Side-chain changes in a minibinder against a TfoX N-terminal domain-containing protein

The site addressed here, on a TfoX N-terminal domain-containing protein, mixes aromatic and methionine side chains with lysines and arginines, spread mostly over strands and loops. A binder must cover the nonpolar groups without stranding the charged ones away from water or a partner. All structures and binding outcomes below come from a prediction model, and none has been measured experimentally.

Target sequence: MDNVEIEEVFSSLGPVGIKRMFSGKGIYHQGVIIALYLFDELMLKADAQSAPAFSAAGARQWVYQREGKNPVAMPYWSVPEDAYDDPDEMAKWVRLAFEAGLRAETGKARPKGKTARASAKMRQKGPGEG

Starting binder sequence: QEIDLTKALKKYFEKVRRENKGGNEVDVFKRLIDYLKSILGVSSSDVFAFVIAALTKLKFSDDSFDRLEEYFF

Co-folded model of the target and the binder:
Amino acid sequence: MDNVEIEEVFSSLGPVGIKRMFSGKGIYHQGVIIALYLFDELMLKADAQSAPAFSAAGARQWVYQREGKNPVAMPYWSVPEDAYDDPDEMAKWVRLAFEAGLRAETGKARPKGKTARASAKMRQKGPGEG
Amino acid sequence: QEIDLTKALKKYFEKVRRENKGGNEVDVFKRLIDYLKSILGVSSSDVFAFVIAALTKLKFSDDSFDRLEEYFF
């Protein structure tokens, strides 16, 4: 998928920035990372709030796991296949990705004195089962 | 702004391995992670995702993955 095709996927959000990262790409909107293009696949940022929608649509979460190690659910999900044929569906998924990116930015930059989530939550997002 | 992080990482890894001959891969990953956080402006989990993709693509050893995981976990 080239940069023009990626830009079209996110067109409902507006302009995106694309950074080459290793042999893949990071996709940013308004300075917030919202997607990765890795392993010849576009993956959208998600979190505990949006992940159930991705799962119900048959998307696949990126789970990092090595033999003998606990799996680590990455906060990135494949684009539901139906979305590529339906602009209204694609608009929904890319908006969810941006909203998850925004929540991650505000949650990660927690001011002192705000309600804190568990300090290591990032590596456990998405699997639903600890 | 496009940054070719693969070229930057390869160059950085080769330099650090040469200077840390004999298995200082944890120190290499620490320098790499700090570098990526500074230039990408992303959280630790996003950095972890990028580095995992790079190590997989470049076919790094299990020991390199162990060192990375120790840094994050």
């Amino acid at each position: 998928m080239d940069n023009v095709e990626i830009e079209e996927v996110f067109s409902s959000l507006g302009p995106v920035g694309i950074k080459r990262m290793f042999s893949g790409k990071g996709i940013y909107h308004q300075g917030v990372i919202i997607a990765l293009y890795l392993f010849d696949e576009l993956m959208l940022k998600a979190d505990a709030q949006s992940a159930p929608a991705f799962s119900a649509a048959g998307a696949r979460q990126w789970v990092y796991q090595r033999e003998g190690k606990n799996p680590v659910a990455m906060p990135y999900w494949s684009v539901p296949e139906d979305a590529y044929d339906d602009p209204d569906e694609m608009a929904k998924w890319v908006r969810l990705a941006f909203e998850a990116g925004l929540r991650a930015e505000t949650g990660k930059a927690r001011p002192k004195g705000k309600t804190a989530r568990a300090s290591a939550k990032m590596r456990q997002k998405g699997p639903g089962e600890g | 702004q496009e940054i070719d992080l693969t070229k930057a990482l390869k160059k950085y890894f080769e330099k650090v391995r040469r200077e840390n001959k004999g298995g200082n891969e944890v120190d290499v990953f620490k320098r790499l992670i700090d570098y990526l956080k500074s230039i990408l402006g992303v959280s630790s989990s996003d950095v972890f995702a990028f580095v995992i993709a790079a190590l997989t693509k470049l076919k790094f050893s299990d020991d390199s993955f162990d060192r990375l995981e120790e840094y994050f976990f």

The binder has 73 residues, forming a short strand and four helices. Each round mutates the best design so far and is compared with it. Mutated residues always belong to the binder.

Round 1 combines L40→H, S43→A and I52→L. L40 in helix 2 grazes target K19 and Y28, loop residue S43 has no consistent partner, and I52 in helix 3 lies against target W62 and Y64. The variant is a poorer predicted binder and is dropped. The model cannot place it reliably, leaving the cause unclear.

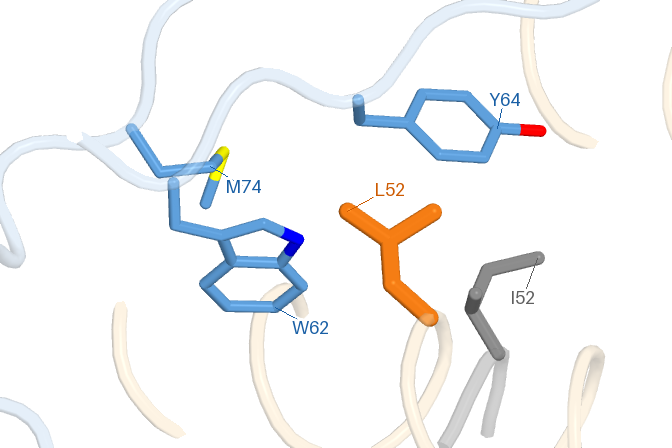
I52→L beside target W62, Y64 and M74, with the old side chain gray, the new one orange and target residues blue. Here and below, any dashes link polar atoms that lie close in one sampled model; the discussion ignores those that don't recur across predictions.

Round 2 makes F50→H, A54→E and F73→Q. In helix 3, F50 rests on target M21, I33 and L36, and A54 on target F22; the terminal F73 meets target V72. Predicted binding is weaker, and the set is discarded. No dependable pose emerges, but putting polar groups against nonpolar partners is a plausible cost.

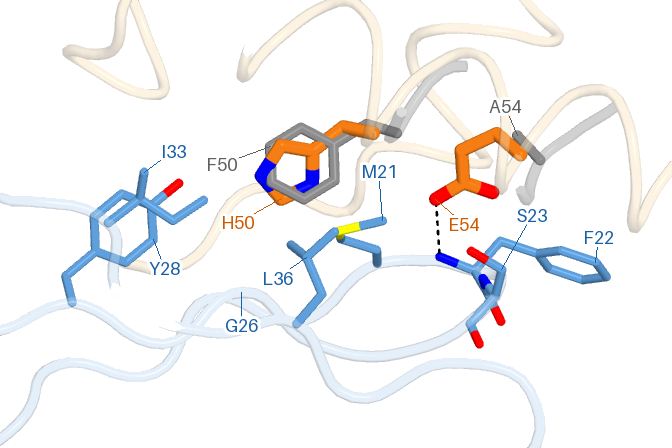
F50→H and A54→E near target M21, F22, I33 and L36.

Round 3 tests F48→L, replacing a helix 3 ring that contacts target Y64 and M74. Predicted binding is about the same, so F48 stays. Leucine loses Y64 but keeps M74, suggesting that a smaller hydrophobic group suffices here.

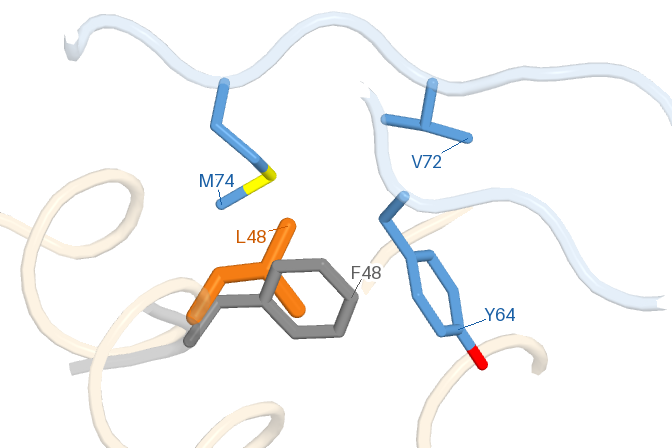
F48→L with target Y64, V72 and M74.

Round 4 alters helix 3 with F50→L, A53→Y and L58→M. F50 covers target M21, I33 and L36, A53 touches target L38, and L58 has no regular partner. This is a far better predicted binder and becomes the best design so far. Y53 fits against target M21, G24, L38 and F39 and hydrogen bonds to the backbone of M21, S23 and G24. L50 keeps target M21 and L36, while M58 reaches target F22. Tyrosine plausibly suits a spot offering both nonpolar surface and backbone polar groups, although its share of the gain is not isolated.

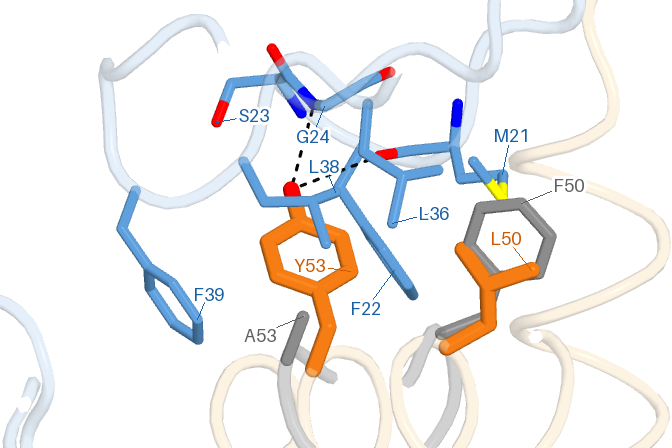
A53→Y and F50→L among target M21, S23, G24, L36, L38 and F39.

Round 5 shortens a helix 4 side chain with E69→D. The glutamate leans on and hydrogen bonds to target Y64, and forms salt bridges with target R66 and K69. The variant is expected to be a much weaker binder and is rejected. Its placement is uncertain; since the charge is unchanged, lost reach may be the difficulty in this design.

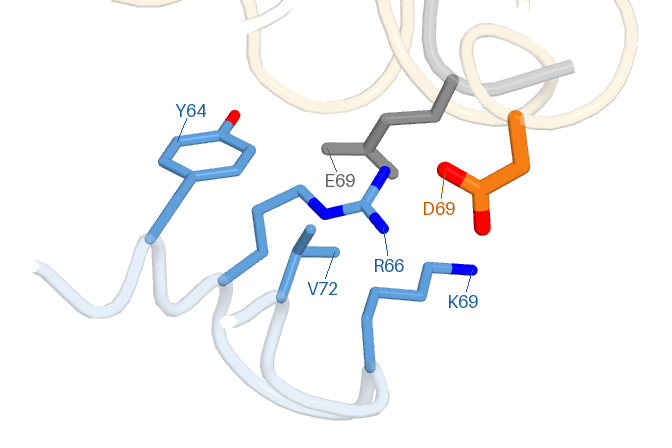
E69→D near target Y64, R66 and K69.

Round 6 pairs A49→P with L55→M in helix 3. A49 touches target W62, and L55 makes no lasting target contact. Predicted binding is stronger, and both are carried forward. P49 meets target M74 as well as W62, while M55 still has no partner. Nearby, binder S45 gains a hydrogen bond to target K45. Proline is often tolerated early in a helix and may add useful nonpolar surface, but the mutations are not tested separately.

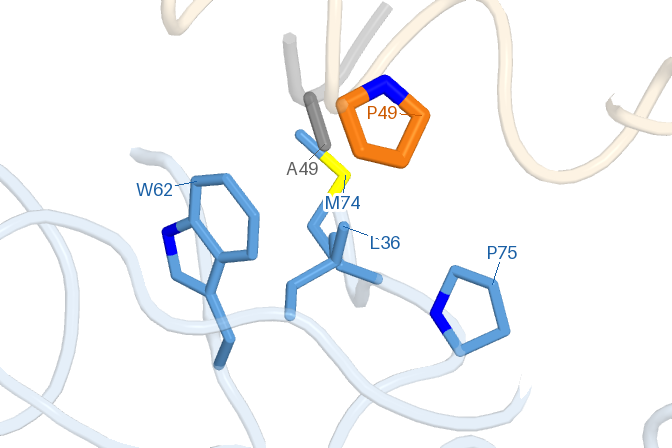
A49→P with target L36, W62, M74 and P75.

In round 7, E69→M replaces the acid that engages target Y64 and R66. The mutation is expected to hurt greatly, and E69 is retained. The model finds no convincing pose. Methionine offers length without a carboxylate, so packing alone seems unable to replace the polar interactions.

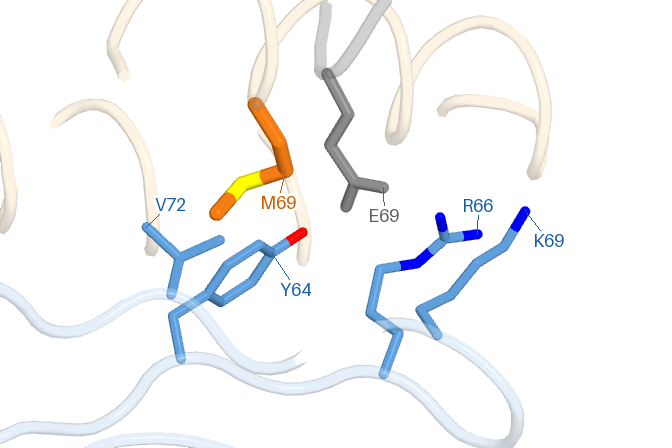
E69→M laid onto the earlier design's pose, near target Y64, R66 and K69.

Round 8 introduces K57→M in helix 3, where lysine lies along target F22 and hydrogen bonds to target S23. The result is a better predicted binder and is adopted. M57 keeps the F22 contact without the hydrogen bond, and binder E69 regains its salt bridge to target K69. An uncharged chain probably covers the ring at a lower desolvation cost.

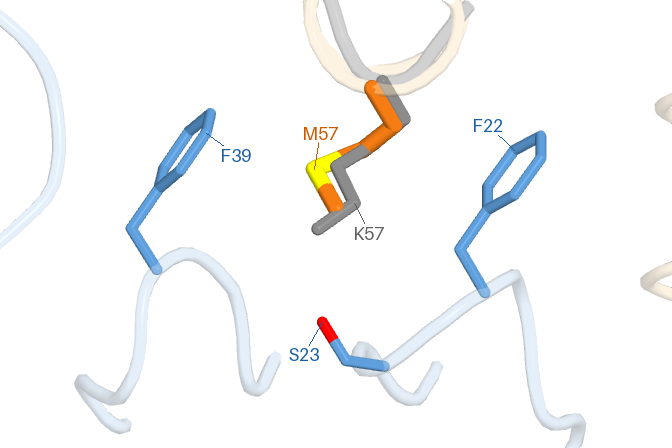
K57→M beside target F22, S23 and F39.

Round 9 combines E19→D, T56→Y and E69→D. E19 in helix 1 has no stable target contact, T56 in helix 3 meets target F39, and E69 engages target Y64, R66 and K69. Together they are expected to hurt and are not kept. D19 remains unpartnered and Y56 still meets F39. D69 keeps its polar links to Y64 and R66, but both it and binder D66 lose target K69, which may contribute.

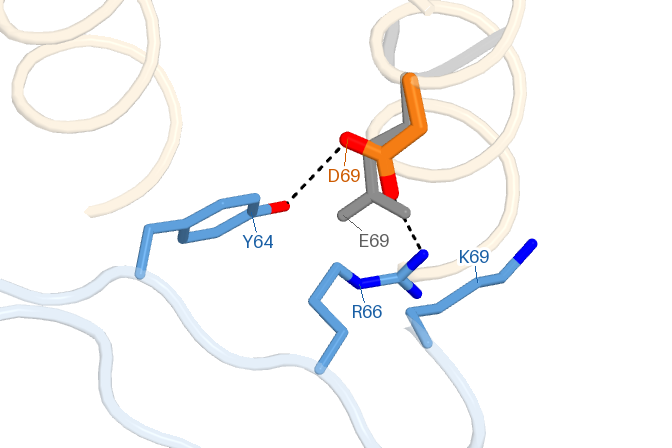
E69→D with target Y64, R66 and K69.

Round 10 makes L9→Y, I52→V and F65→I. L9 in helix 1 contacts target M21 and F22, I52 contacts target Y64, and F65 in helix 4 lies along target R66. Predicted binding is much weaker, and the variant is set aside. All these partners persist, V52 adds target M74, and binder L50 loses target L36. Those small shifts do not explain so large a drop.

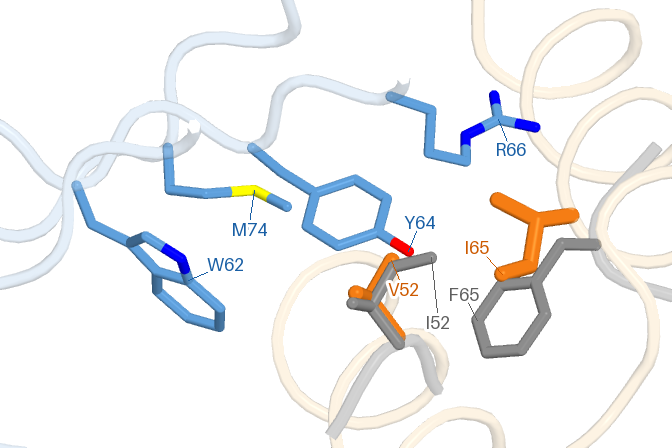
F65→I and I52→V near target W62, Y64, R66 and M74.

Round 11 brings G41→N, A54→F and E69→D. Loop residue G41 brushes target K19, Y28, G31 and E105, A54 skims target F22, and E69 engages target Y64, R66 and K69. Predicted binding is essentially unchanged, so nothing is adopted. N41 stays peripheral, F54 settles against target M21 and F22, and D69 holds Y64 and R66 but not K69. Added packing may offset the shorter acid; either way, the model tolerates aspartate in this combination.

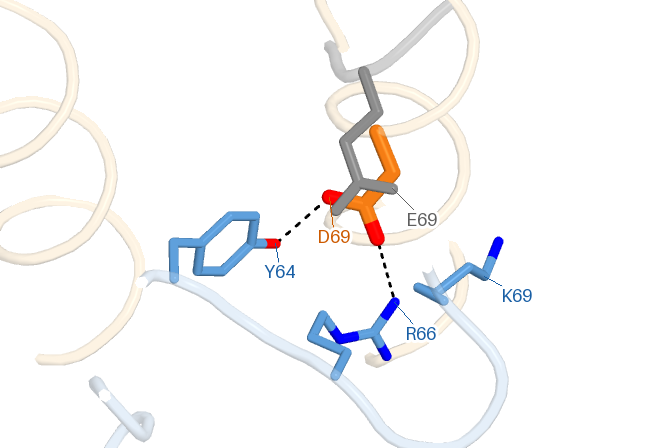
E69→D alongside target Y64, R66 and K69.

Round 12 tests D66→M in helix 4, where aspartate pairs with target R66 and K69. This is a far poorer predicted binder, and D66 stays. No reliable pose is obtained. The likely cost is the loss of a countercharge for the target's basic loop.

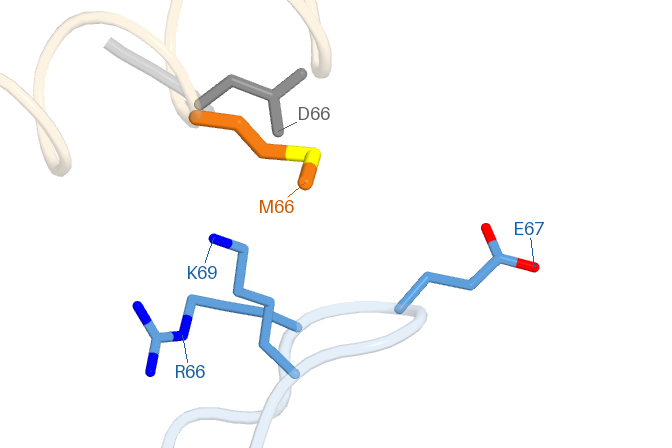
D66→M near target R66, E67 and K69.

Round 13 combines E2→L, A54→S and F73→Y. E2, in the strand, hydrogen bonds to target N3, lies against I18 and R20, and pairs with the charge of R20. A54 lightly touches target F22, and F73 meets target V72. The variant is expected to be a much weaker binder and is dropped. It docks differently, with L2 on target M74 and P75, Y73 on target F22, and S54 unpartnered. The polar contacts of E2 may have helped fix the original orientation.

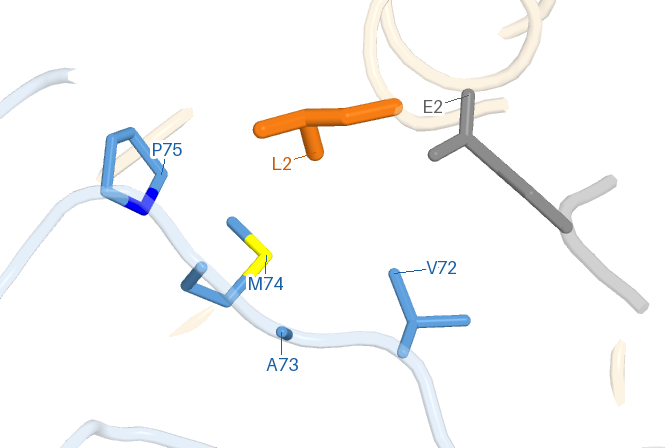
E2→L with target V72, M74 and P75, the old binder laid onto the new pose.

Round 14 makes L5→K, T56→S and E69→S. L5, just after the strand, rests on target K19 and shares a backbone hydrogen bond with R20; T56 touches target F39, and E69 engages target Y64, R66 and K69. The set is expected to hurt severely and is rejected. The pose is uncertain, but adding a lysine and removing an acid could each be unfavorable beside basic target residues.

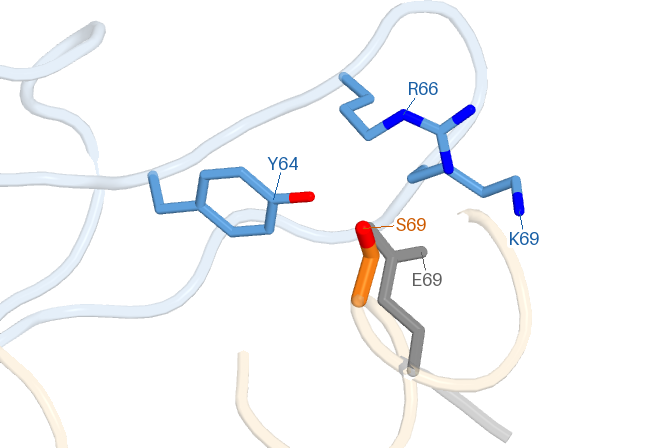
E69→S laid onto the earlier design's pose, near target Y64, R66 and K69.

Round 15 tries V42→Y, I52→V and F65→D. Loop residue V42 contacts target I33, while I52 and F65 lie against target Y64 and R66, respectively. Predicted binding is far weaker, and none is kept. Without a trustworthy pose, crowding by Y42 cannot be distinguished from lost packing at the other positions.

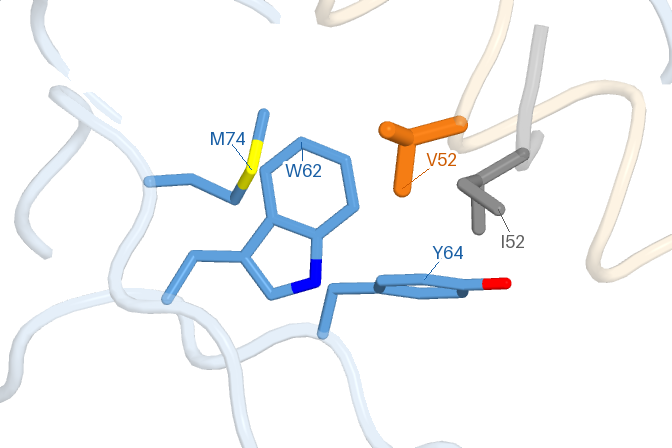
I52→V near target W62, Y64 and M74.

Round 16 combines L5→F, I52→L and D66→G. L5 contacts target K19 and the R20 backbone, I52 meets target Y64, and D66 pairs with target R66 and K69. The design is a poorer predicted binder and is discarded. F5 and L52 preserve their partners, but G66 only skims R66, and binder E69 loses target K69. Removing the acid again seems a likely cost, and glycine may also loosen the helix.

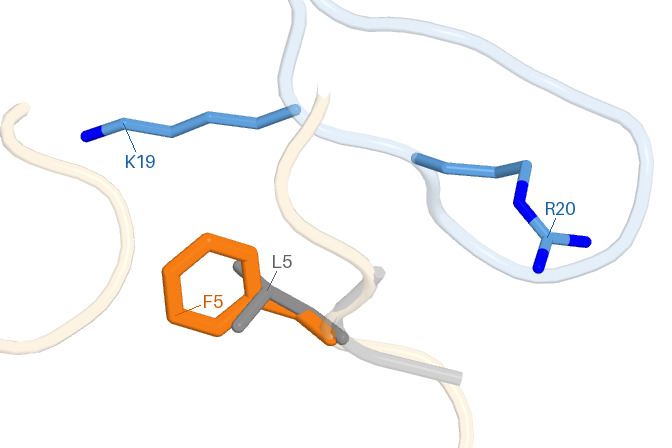
L5→F beside target K19 and R20.

Round 17 tests L36→F in helix 2, at a position with no consistent target contact. Predicted binding is weaker, so leucine remains. F36 has no partner either, and binder E69 loses its salt bridge to target K69. The effect is presumably indirect, perhaps through the binder's own packing.

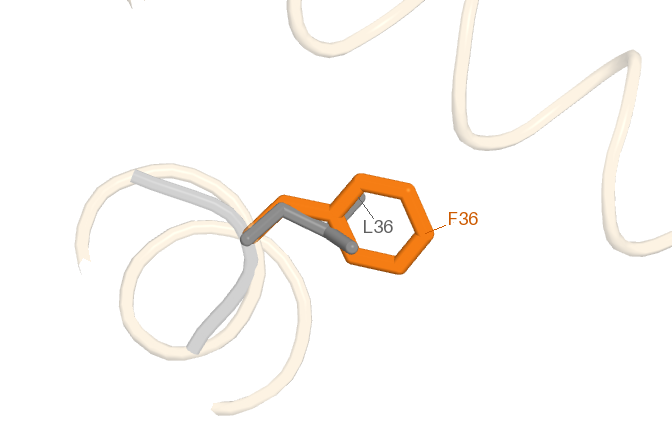
L36→F, with no target residue close enough to be drawn.

The best design overall comes from round 8 and carries A49→P, F50→L, A53→Y, L55→M, K57→M and L58→M, all in helix 3. It is a far better predicted binder than the starting design, with a confidently modelled interface.

Final binder sequence: QEIDLTKALKKYFEKVRRENKGGNEVDVFKRLIDYLKSILGVSSSDVFPLVIYAMTMMKFSDDSFDRLEEYFF

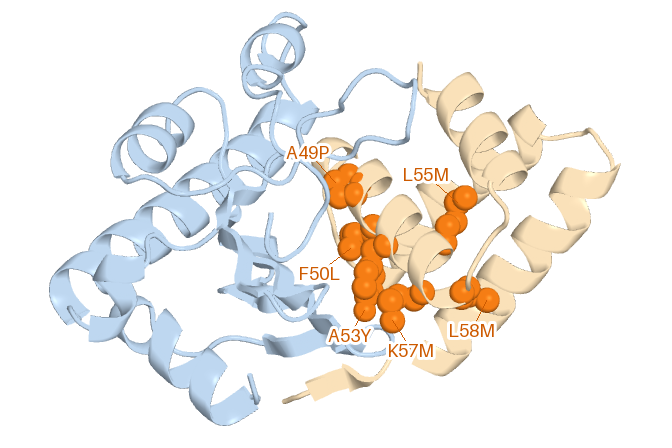
The final complex, with the target pale blue, the binder pale orange and side chains that differ from the start as orange spheres.

The predictions favor a largely hydrophobic helix 3 against this target. At binder position 53 they favor tyrosine, covering target M21, F22, L38 and F39 while hydrogen bonding to the backbone. It comes with leucine at 50 and methionine at 58, and methionine beats lysine at 57 beside target F22. Toward target W62, Y64 and M74, the preferred design has proline at 49 and isoleucine at 52, while 48 accepts phenylalanine or leucine.

Around this core, the predictions favor acids facing the target's basic residues: aspartate at binder 66 and glutamate at 69 for target R66 and K69, with aspartate at 69 tolerated in only one combination. The preferred design also keeps binder E2 by target R20, D46 by target K45, F65 along target R66, and backbone pairing with target I18 and R20. The predictions argue against neutralizing positions 66 or 69, against enlarging binder L36 to phenylalanine and, less certainly, against polar substitutions at the nonpolar contacts.